A methionine, with its long, flexible, greasy side chain, sits on a helix at one side of this binding site. Around it lie loops and strands rich in valine and threonine, along with a pair of neighbouring acidic residues. The target is a lipocalin-like domain-containing protein from an unclassified Geobacter, and the sequence here may be just one domain of it. The binder is a 63-residue miniprotein that meets it with two helices.

Target sequence: MKRSLCLITIFMLIAIGCSKPETRLIGKWKSPTVQGFVAEFNKDNTGFTSTVVPGHAGKIAAEMNKLPFKWTISKDGKIKINEDKAEYFGKLAGNTLELEVNGATVVLEKAK

Starting binder: MKKLAKLKEELAIYEARVERQKDPYEKIIESDDFSDEEKLVAKYVLDQFEKKVKEIEKAIEKL

Predicted starting complex, target first:
Amino acid sequence: MKRSLCLITIFMLIAIGCSKPETRLIGKWKSPTVQGFVAEFNKDNTGFTSTVVPGHAGKIAAEMNKLPFKWTISKDGKIKINEDKAEYFGKLAGNTLELEVNGATVVLEKAK
Amino acid sequence: MKKLAKLKEELAIYEARVERQKDPYEKIIESDDFSDEEKLVAKYVLDQFEKKVKEIEKAIEKL
């Protein structure tokens, strides 16, 4: 009775406080450093990166700028991204996505 | 320094973009299957990415 309620309460609080990494990753992420750089992660383990080019040229190029990828994520938030000829690794840390690209850490924030 | 780290992050993004977009855009430019506007846009966009890489490299050199 009291122990069972405490266990259920603790389990529910743990589940609420530790959202599945997939759920937190799915969506749109933007770079605060490079305006217009976006990564989108889809439910079906696909996604794409793109870089927005402003103006008329950007509207014409919008689809051509998307580079598709596939992804997986572990329980500890480690991410593997496969894009055609390239493999990237990353980490989900709270509301921040960190990608290792060419020896640098690229930091993305969840878009609203 | 955080300024260098930001420039390296920007460089990584644009370098990866140039590397991954170059072949698709060059095929568009050389193809008869695309409009003149599409070819001009592809060339312009690739040139902008390459130009950005050089600008960032120069900014890093000044540090």
């Amino acid at each position: 009775m009291k122990r069972s309620l405490c266990l259920i309460t603790i389990f529910m609080l743990i589940a609420i406080g530790c959202s599945k990494p997939e759920t937190r990753l799915i969506g749109k992420w933007k770079s605060p450093t490079v305006q217009g750089f976006v990564a989108e992660f889809n439910k079906d383990n696909t996604g794409f990166t793109s870089t927005v080019v402003p103006g008329h040229a950007g509207k014409i190029a919008a689809e051509m700028n998307k580079l598709p990828f596939k992804w997986t994520i572990s329980k500890d938030g480690k991410i593997k991204i496969n894009e055609d000829k390239a493999e990237y690794f990353g980490k989900l840390a709270g509301n921040t996505l960190e990608l290792e690209v060419n020896g640098a850490t690229v930091v993305l924030e969840k878009a609203k | 320094m955080k300024k260098l780290a930001k420039l390296k992050e920007e460089l990584a993004i644009y370098e990866a973009r140039v590397e991954r977009q170059k072949d698709p855009y060059e095929k568009i430019i050389e193809s008869d299957d695309f409009s003149d506007e599409e070819k001009l846009v592809a060339k312009y966009v690739l040139d902008q990415f390459e130009k950005k890489v050089k600008e960032i490299e120069k900014a890093i050199e000044k540090l």

Every structure and outcome here comes from computation, and no affinity has been measured. Each mutant is built on and compared with the best design so far, which we call the template. Substitutions are always in the binder.

The first mutant changes valine 45 to tyrosine, in the second helix, and is predicted to bind better. The valine touches only the target's Val53. Tyrosine reaches the target's Val52, Ala57 and Ala61 and hydrogen bonds to the backbone of Val53. A large ring with a polar tip seems to suit this spot, where small nonpolar side chains lie beside available backbone. This mutant becomes the template.

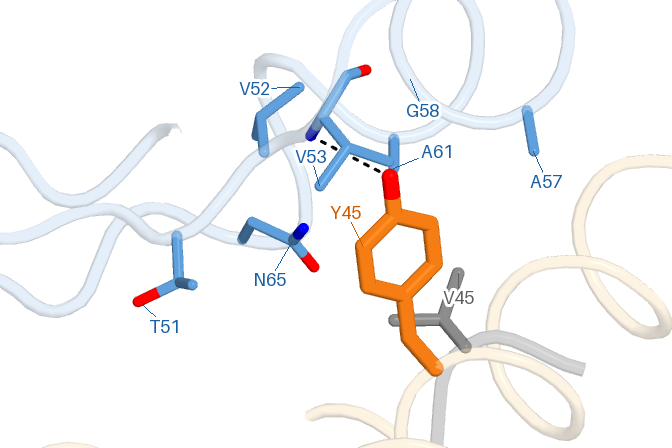
Valine 45 to tyrosine near the target's Val52, Val53, Ala57 and Ala61, with the old side chain in gray, the new one in orange and target residues in blue. Throughout, dashed lines are the polar contacts of just the one model drawn; the discussion ignores those that don't recur across predictions.

Changing glutamate 37 to alanine, earlier in the same helix, lowers predicted affinity. The glutamate hydrogen bonds to the target's His56 and rests against both His56 and Ile60. Alanine keeps no lasting contact, probably because it is too short to reach them. The glutamate stays.

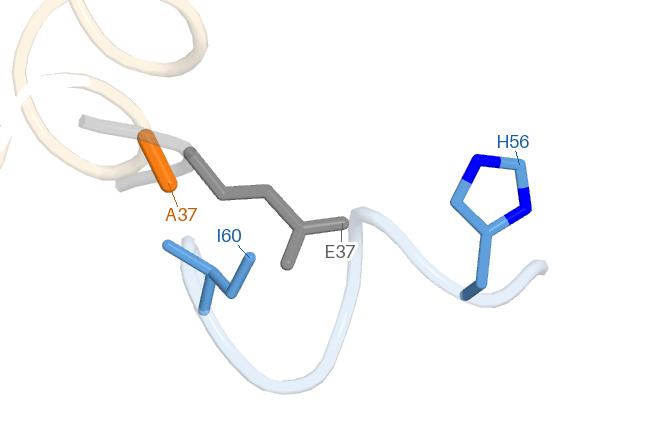
Glutamate 37 to alanine, with the target's His56 and Ile60.

Glutamate 10 to alanine and aspartate 23 to arginine, both in the first helix, together make the binder more likely to bind, by the model. Neither site explains why. Ala10 gives up the glutamate's packing against the target's Thr33 and Val34, only grazing the latter, and position 23 has no stable contact before or after. Elsewhere, the binder's Val41 meets the target's methionine, Met64, and its Tyr44 hydrogen bonds to the backbone of the target's Pro54, while the bond from Glu37 to His56 disappears. Both substitutions are carried forward.

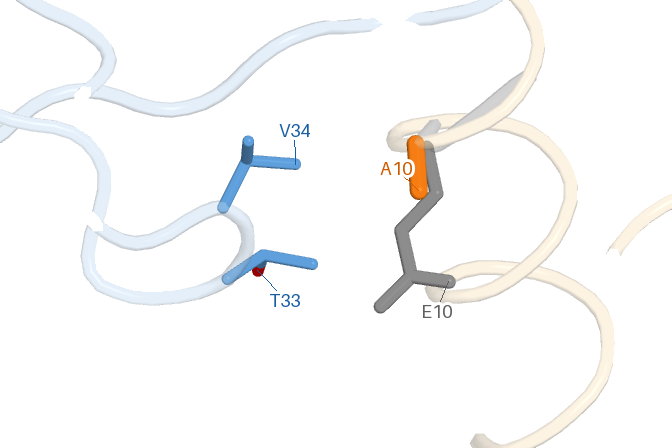
Glutamate 10 to alanine, with the target's Thr33 and Val34.

With glutamate 9 to glutamine and proline 24 to lysine, again in the first helix, predicted affinity is higher. Gln9 lets go of the target's Thr33 but keeps its packing on Val106 and its hydrogen bond to the backbone of Val107. Lys24 lies against the target's Met64 and bonds to its backbone, where proline made no lasting contact. The binder's Arg23 also finds a salt bridge with the target's Asp84. Removing a proline may ease the helix too, though the credit cannot be divided. This pair joins the template.

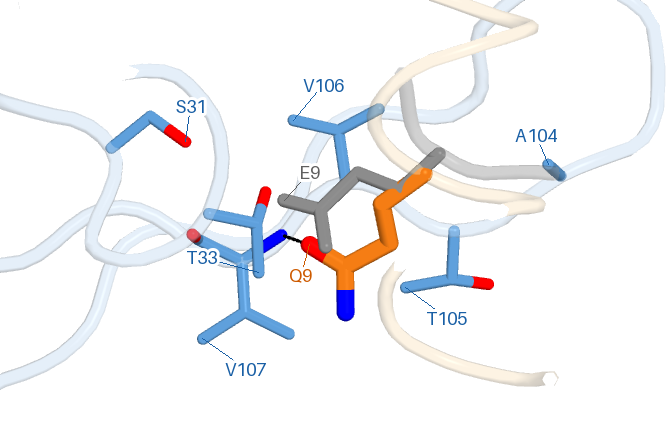
Glutamate 9 to glutamine, with the target's Thr33, Val106 and Val107.

A mutant combining glutamine 9 to tryptophan with tyrosine 45 to glutamate, one in each helix, is predicted to bind far worse. The model cannot place it on the target with confidence, so there are no new contacts to read. In the template, Gln9 lies along the target's Val106 and Val107, and Tyr45 now covers Val53, Met64 and Asn65. Bulk at the first site or charge at the largely nonpolar second could be responsible. Neither substitution is kept.

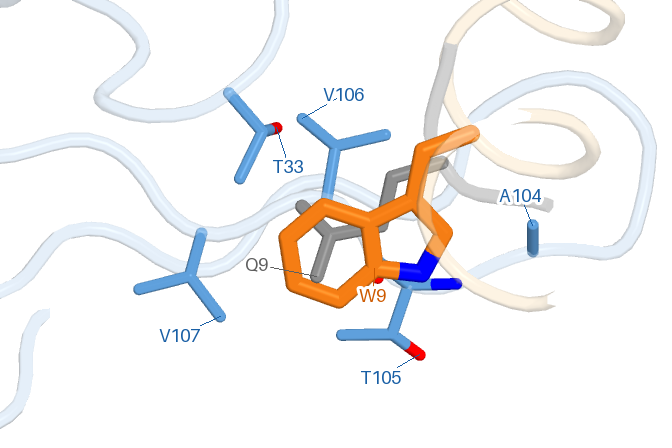
Glutamine 9 to tryptophan, with the target's Thr33, Val106 and Val107.

Arginine 23 to histidine in the first helix, with glutamate 38 to asparagine in the second, leaves the binder less likely to bind, by the model. His23 trades the salt bridge to the target's Asp84 for a hydrogen bond. Asn38 still touches the target's Ile60 and removes a negative charge near its Glu63, which ought to help. The lost salt bridge is thus a plausible cause, though it is not tested alone. The template stands.

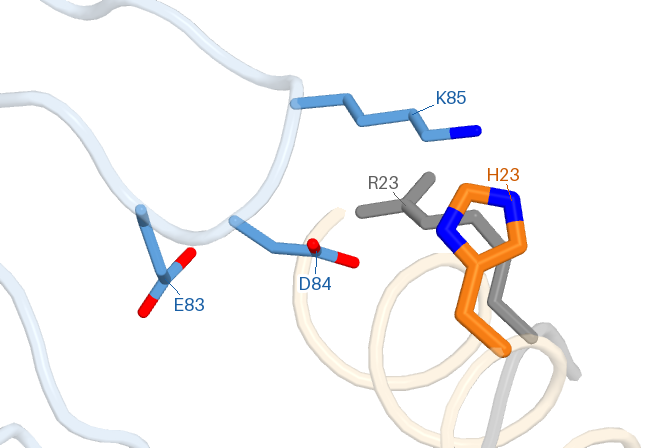
Arginine 23 to histidine, with the target's Glu83, Asp84 and Lys85.

Turning glutamate 15 to glutamine, in the first helix, leaves predicted affinity about the same. Either side chain only brushes Asn102 in a target loop, so the charge probably matters little at this edge of the interface. The template keeps its glutamate.

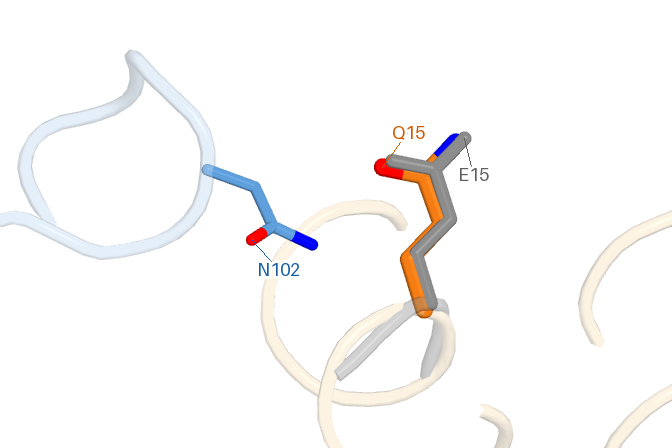
Glutamate 15 to glutamine, with the target's Asn102.

Alanine 12 to glutamate in the first helix and glutamate 38 to methionine in the second give a much lower predicted affinity, and no reliable bound structure emerges. In the template, Ala12 sits against the target's Val101, and Glu38 against its Ile60. Methionine looks a reasonable partner for isoleucine, whereas a carboxylate pressed against valine would be costly. That casts suspicion on position 12 without proving it, and both substitutions are dropped.

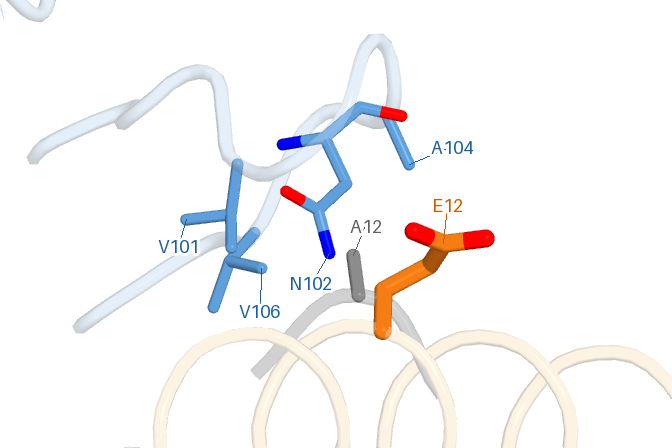
Alanine 12 to glutamate, with the target's Val101, Asn102 and Val106.

Changing glutamine 9 to tyrosine on its own makes the binder far less likely to bind, by the model. The local contacts do not explain this: tyrosine keeps those with the target's Val106 and Val107, touches Thr33 and hydrogen bonds to Ser31. However, the binder's Ala12 loses the target's Val101, and its Arg17 changes partners, suggesting that the ring displaces the first helix. The tryptophan mutant fits the same reading. Glutamine remains.

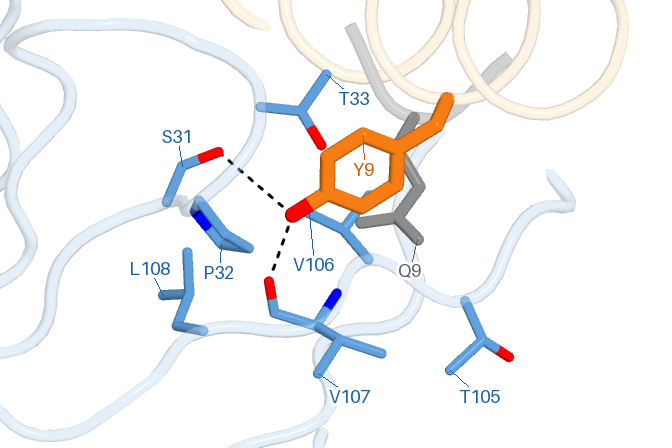
Glutamine 9 to tyrosine, with the target's Ser31, Thr33, Val106 and Val107.

The mutant with glutamate 15 to tryptophan and lysine 24 to isoleucine, both in the first helix, is predicted to bind about as well as the template. Trp15 settles against the target's Asn102, which the glutamate only skimmed. Ile24 loses the lysine's packing and backbone bond at the target's Met64 and just grazes Leu67. A gain may offset a loss, or neither may matter much. The pair is not adopted.

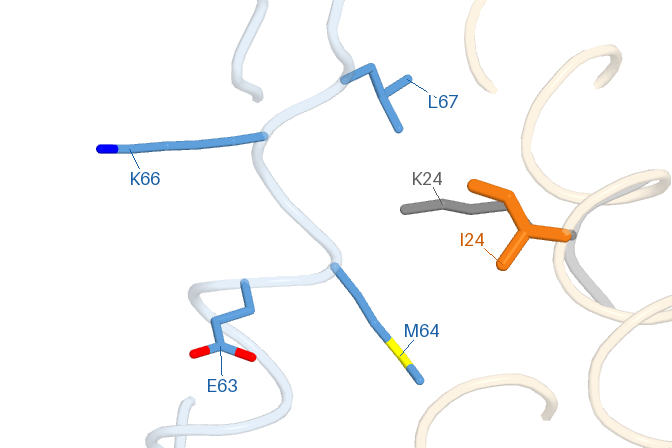
Lysine 24 to isoleucine, with the target's Met64 and Leu67.

Reversing a charge in the first helix, arginine 20 to glutamate, makes little difference to predicted affinity. The arginine forms salt bridges with the target's Glu83 and Asp84. Glutamate forfeits them and puts like charge beside Glu83, though it still touches Leu67 and gains a hydrogen bond to Tyr88. Those salt bridges may be worth less than they look, as is common where water competes for charged groups. The template is unchanged.

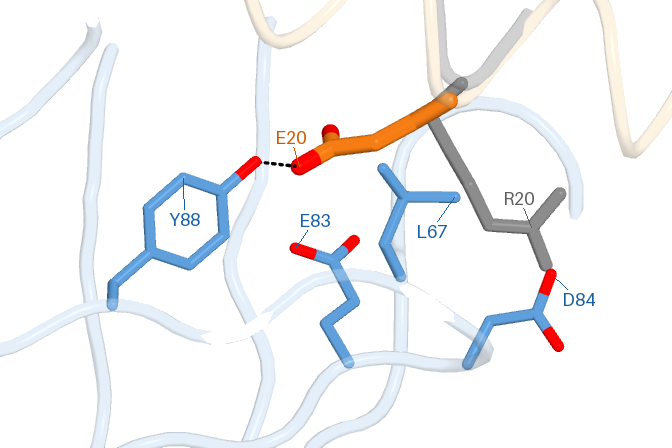
Arginine 20 to glutamate, with the target's Leu67, Glu83, Asp84 and Tyr88.

Predicted affinity falls sharply when arginine 23 to lysine is paired with glutamate 37 to alanine. Lys23 preserves the salt bridge to the target's Asp84, while Ala37 loses touch with its Ile60. The binder's Val41 also leaves the target's Met64, and its Arg17 and Lys24 lose their bonds to that residue's backbone. Ala37 was unfavorable alone in an earlier template, so it probably contributes, but lysine may share the blame. Neither goes forward.

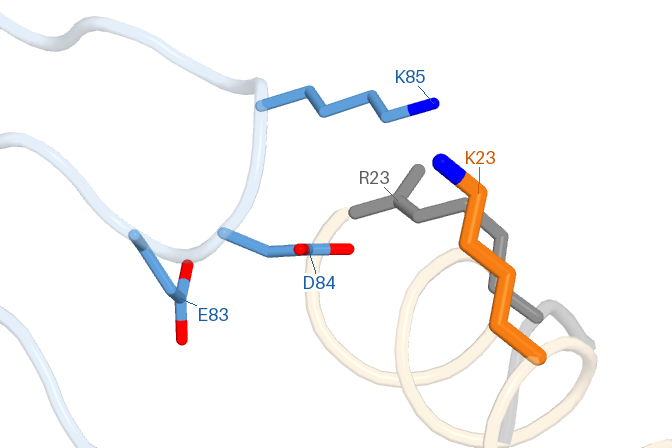
Arginine 23 to lysine, with the target's Glu83, Asp84 and Lys85.

Arginine 20 to glycine in the first helix, with valine 41 to leucine in the second, is predicted to bind better. Glycine gives up the salt bridges and scarcely reaches the target's Leu67 and Glu83. Leucine keeps the valine's contacts with the target's Ile60 and Met64 and extends to His56 and Ala61, while the binder's Glu37 and Glu38 come away from Ile60. Fuller nonpolar packing on the target's helix is a plausible source of the gain, though removing the arginine could also help. This mutant is the new template.

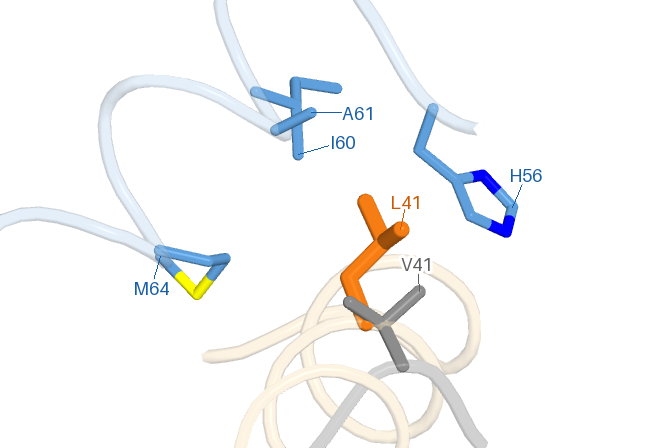
Valine 41 to leucine, with the target's His56, Ile60, Ala61 and Met64.

Changing phenylalanine 49 to glutamine, in the second helix, leaves the binder about as likely to bind, by the model. The ring lies on the target's Thr51 and Val53, whereas glutamine hydrogen bonds to Thr51. Threonine offers both a methyl and a hydroxyl, which may be why either partner serves. Phenylalanine is retained.

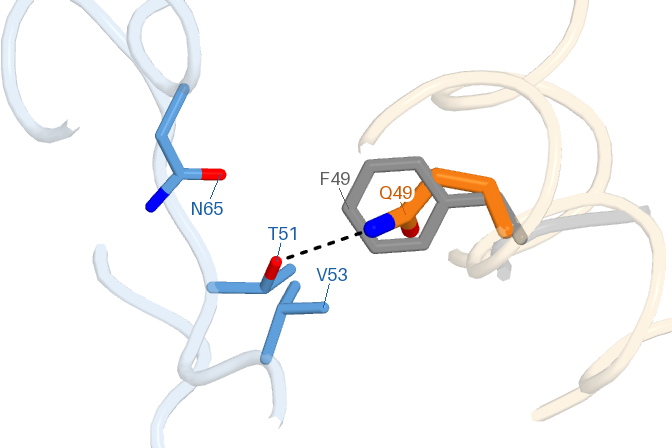
Phenylalanine 49 to glutamine, with the target's Thr51 and Val53.

Alanine 12 to threonine in the first helix and glutamine 48 to serine in the second bring no real change in predicted affinity. Thr12 keeps the contact with the target's Val101 and adds Val106, while the shorter Ser48 nearly loses the target's Val53. Position 12 apparently has room for a small, uncharged side chain beyond alanine. The template stays as it is.

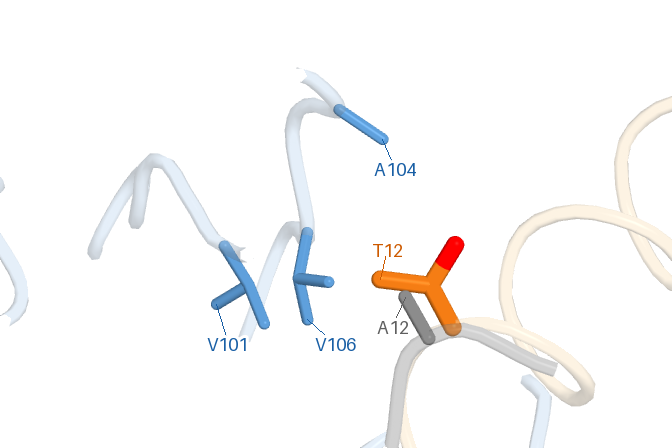
Alanine 12 to threonine, with the target's Val101 and Val106.

A mutant carrying isoleucine 13 to tyrosine and glutamine 21 to valine, both in the first helix, is predicted to bind worse. Tyr13 keeps the target's Val34 and Phe37 but leaves Val106, reaching instead to hydrogen bond with Thr51. Val21 touches the target's Met64 but cannot make the glutamine's bonds to the backbone of Met64 and Asn65. The binder's Gln9 also loses its bond to the target's Val107. Either a shifted helix or the missing polar contacts could explain the drop, and both substitutions are discarded.

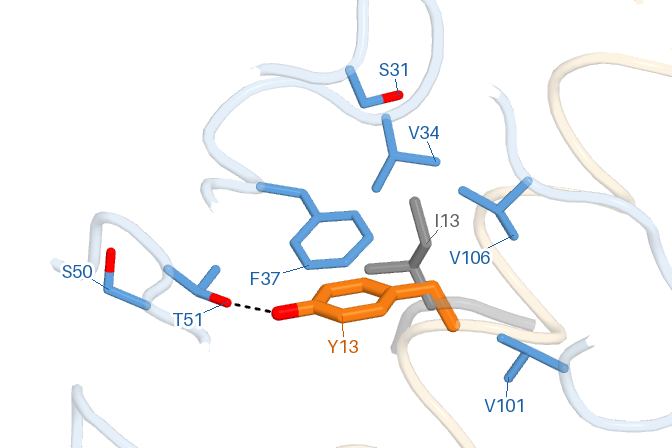
Isoleucine 13 to tyrosine, with the target's Val34, Phe37, Thr51 and Val106.

The best design overall is the template that gained Gly20 and Leu41, and it also carries Gln9, Ala10, Arg23, Lys24 and Tyr45. It is predicted to bind far better than the starting binder, and the model is confident in its interface.

Final binder: MKKLAKLKQALAIYEARVEGQKRKYEKIIESDDFSDEEKLLAKYYLDQFEKKVKEIEKAIEKL

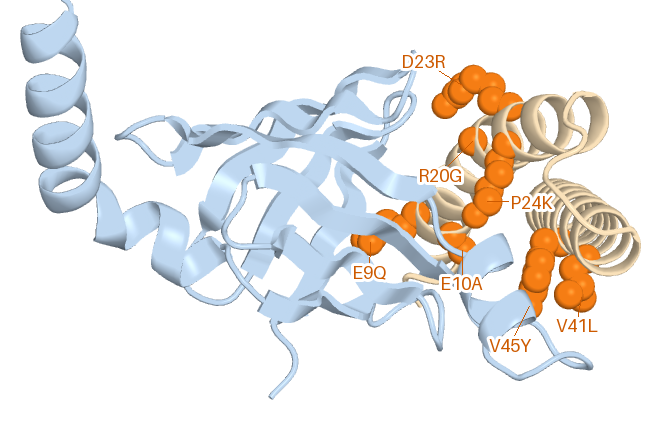
The final complex, with the target in pale blue, the binder in pale orange and side chains that differ from the start as orange spheres.

The predictions favor a binder that covers the target's Met64 and the surface running to Val53 with sizeable side chains: tyrosine at 45, the only substitution to help on its own, and leucine at 41. In the first helix, they favor slender glutamine at 9, a small uncharged residue at 12 and isoleucine at 13, against the target's valines and Phe37. Polar side chains complete the modelled interface. The binder's Arg17, never varied, bonds to the target's Thr49, Thr51 and Asn65, its Gln21 and Lys24 reach the backbone around Met64, and its Arg23 pairs with Asp84. Positions 15, 20 and 49 look more forgiving.

The predictions argue against an aromatic ring at 9 and alanine at 37. With less certainty, since these appeared only in pairs, they also disfavor glutamate at 12 or 45, tyrosine at 13, valine at 21, and histidine or lysine in place of Arg23.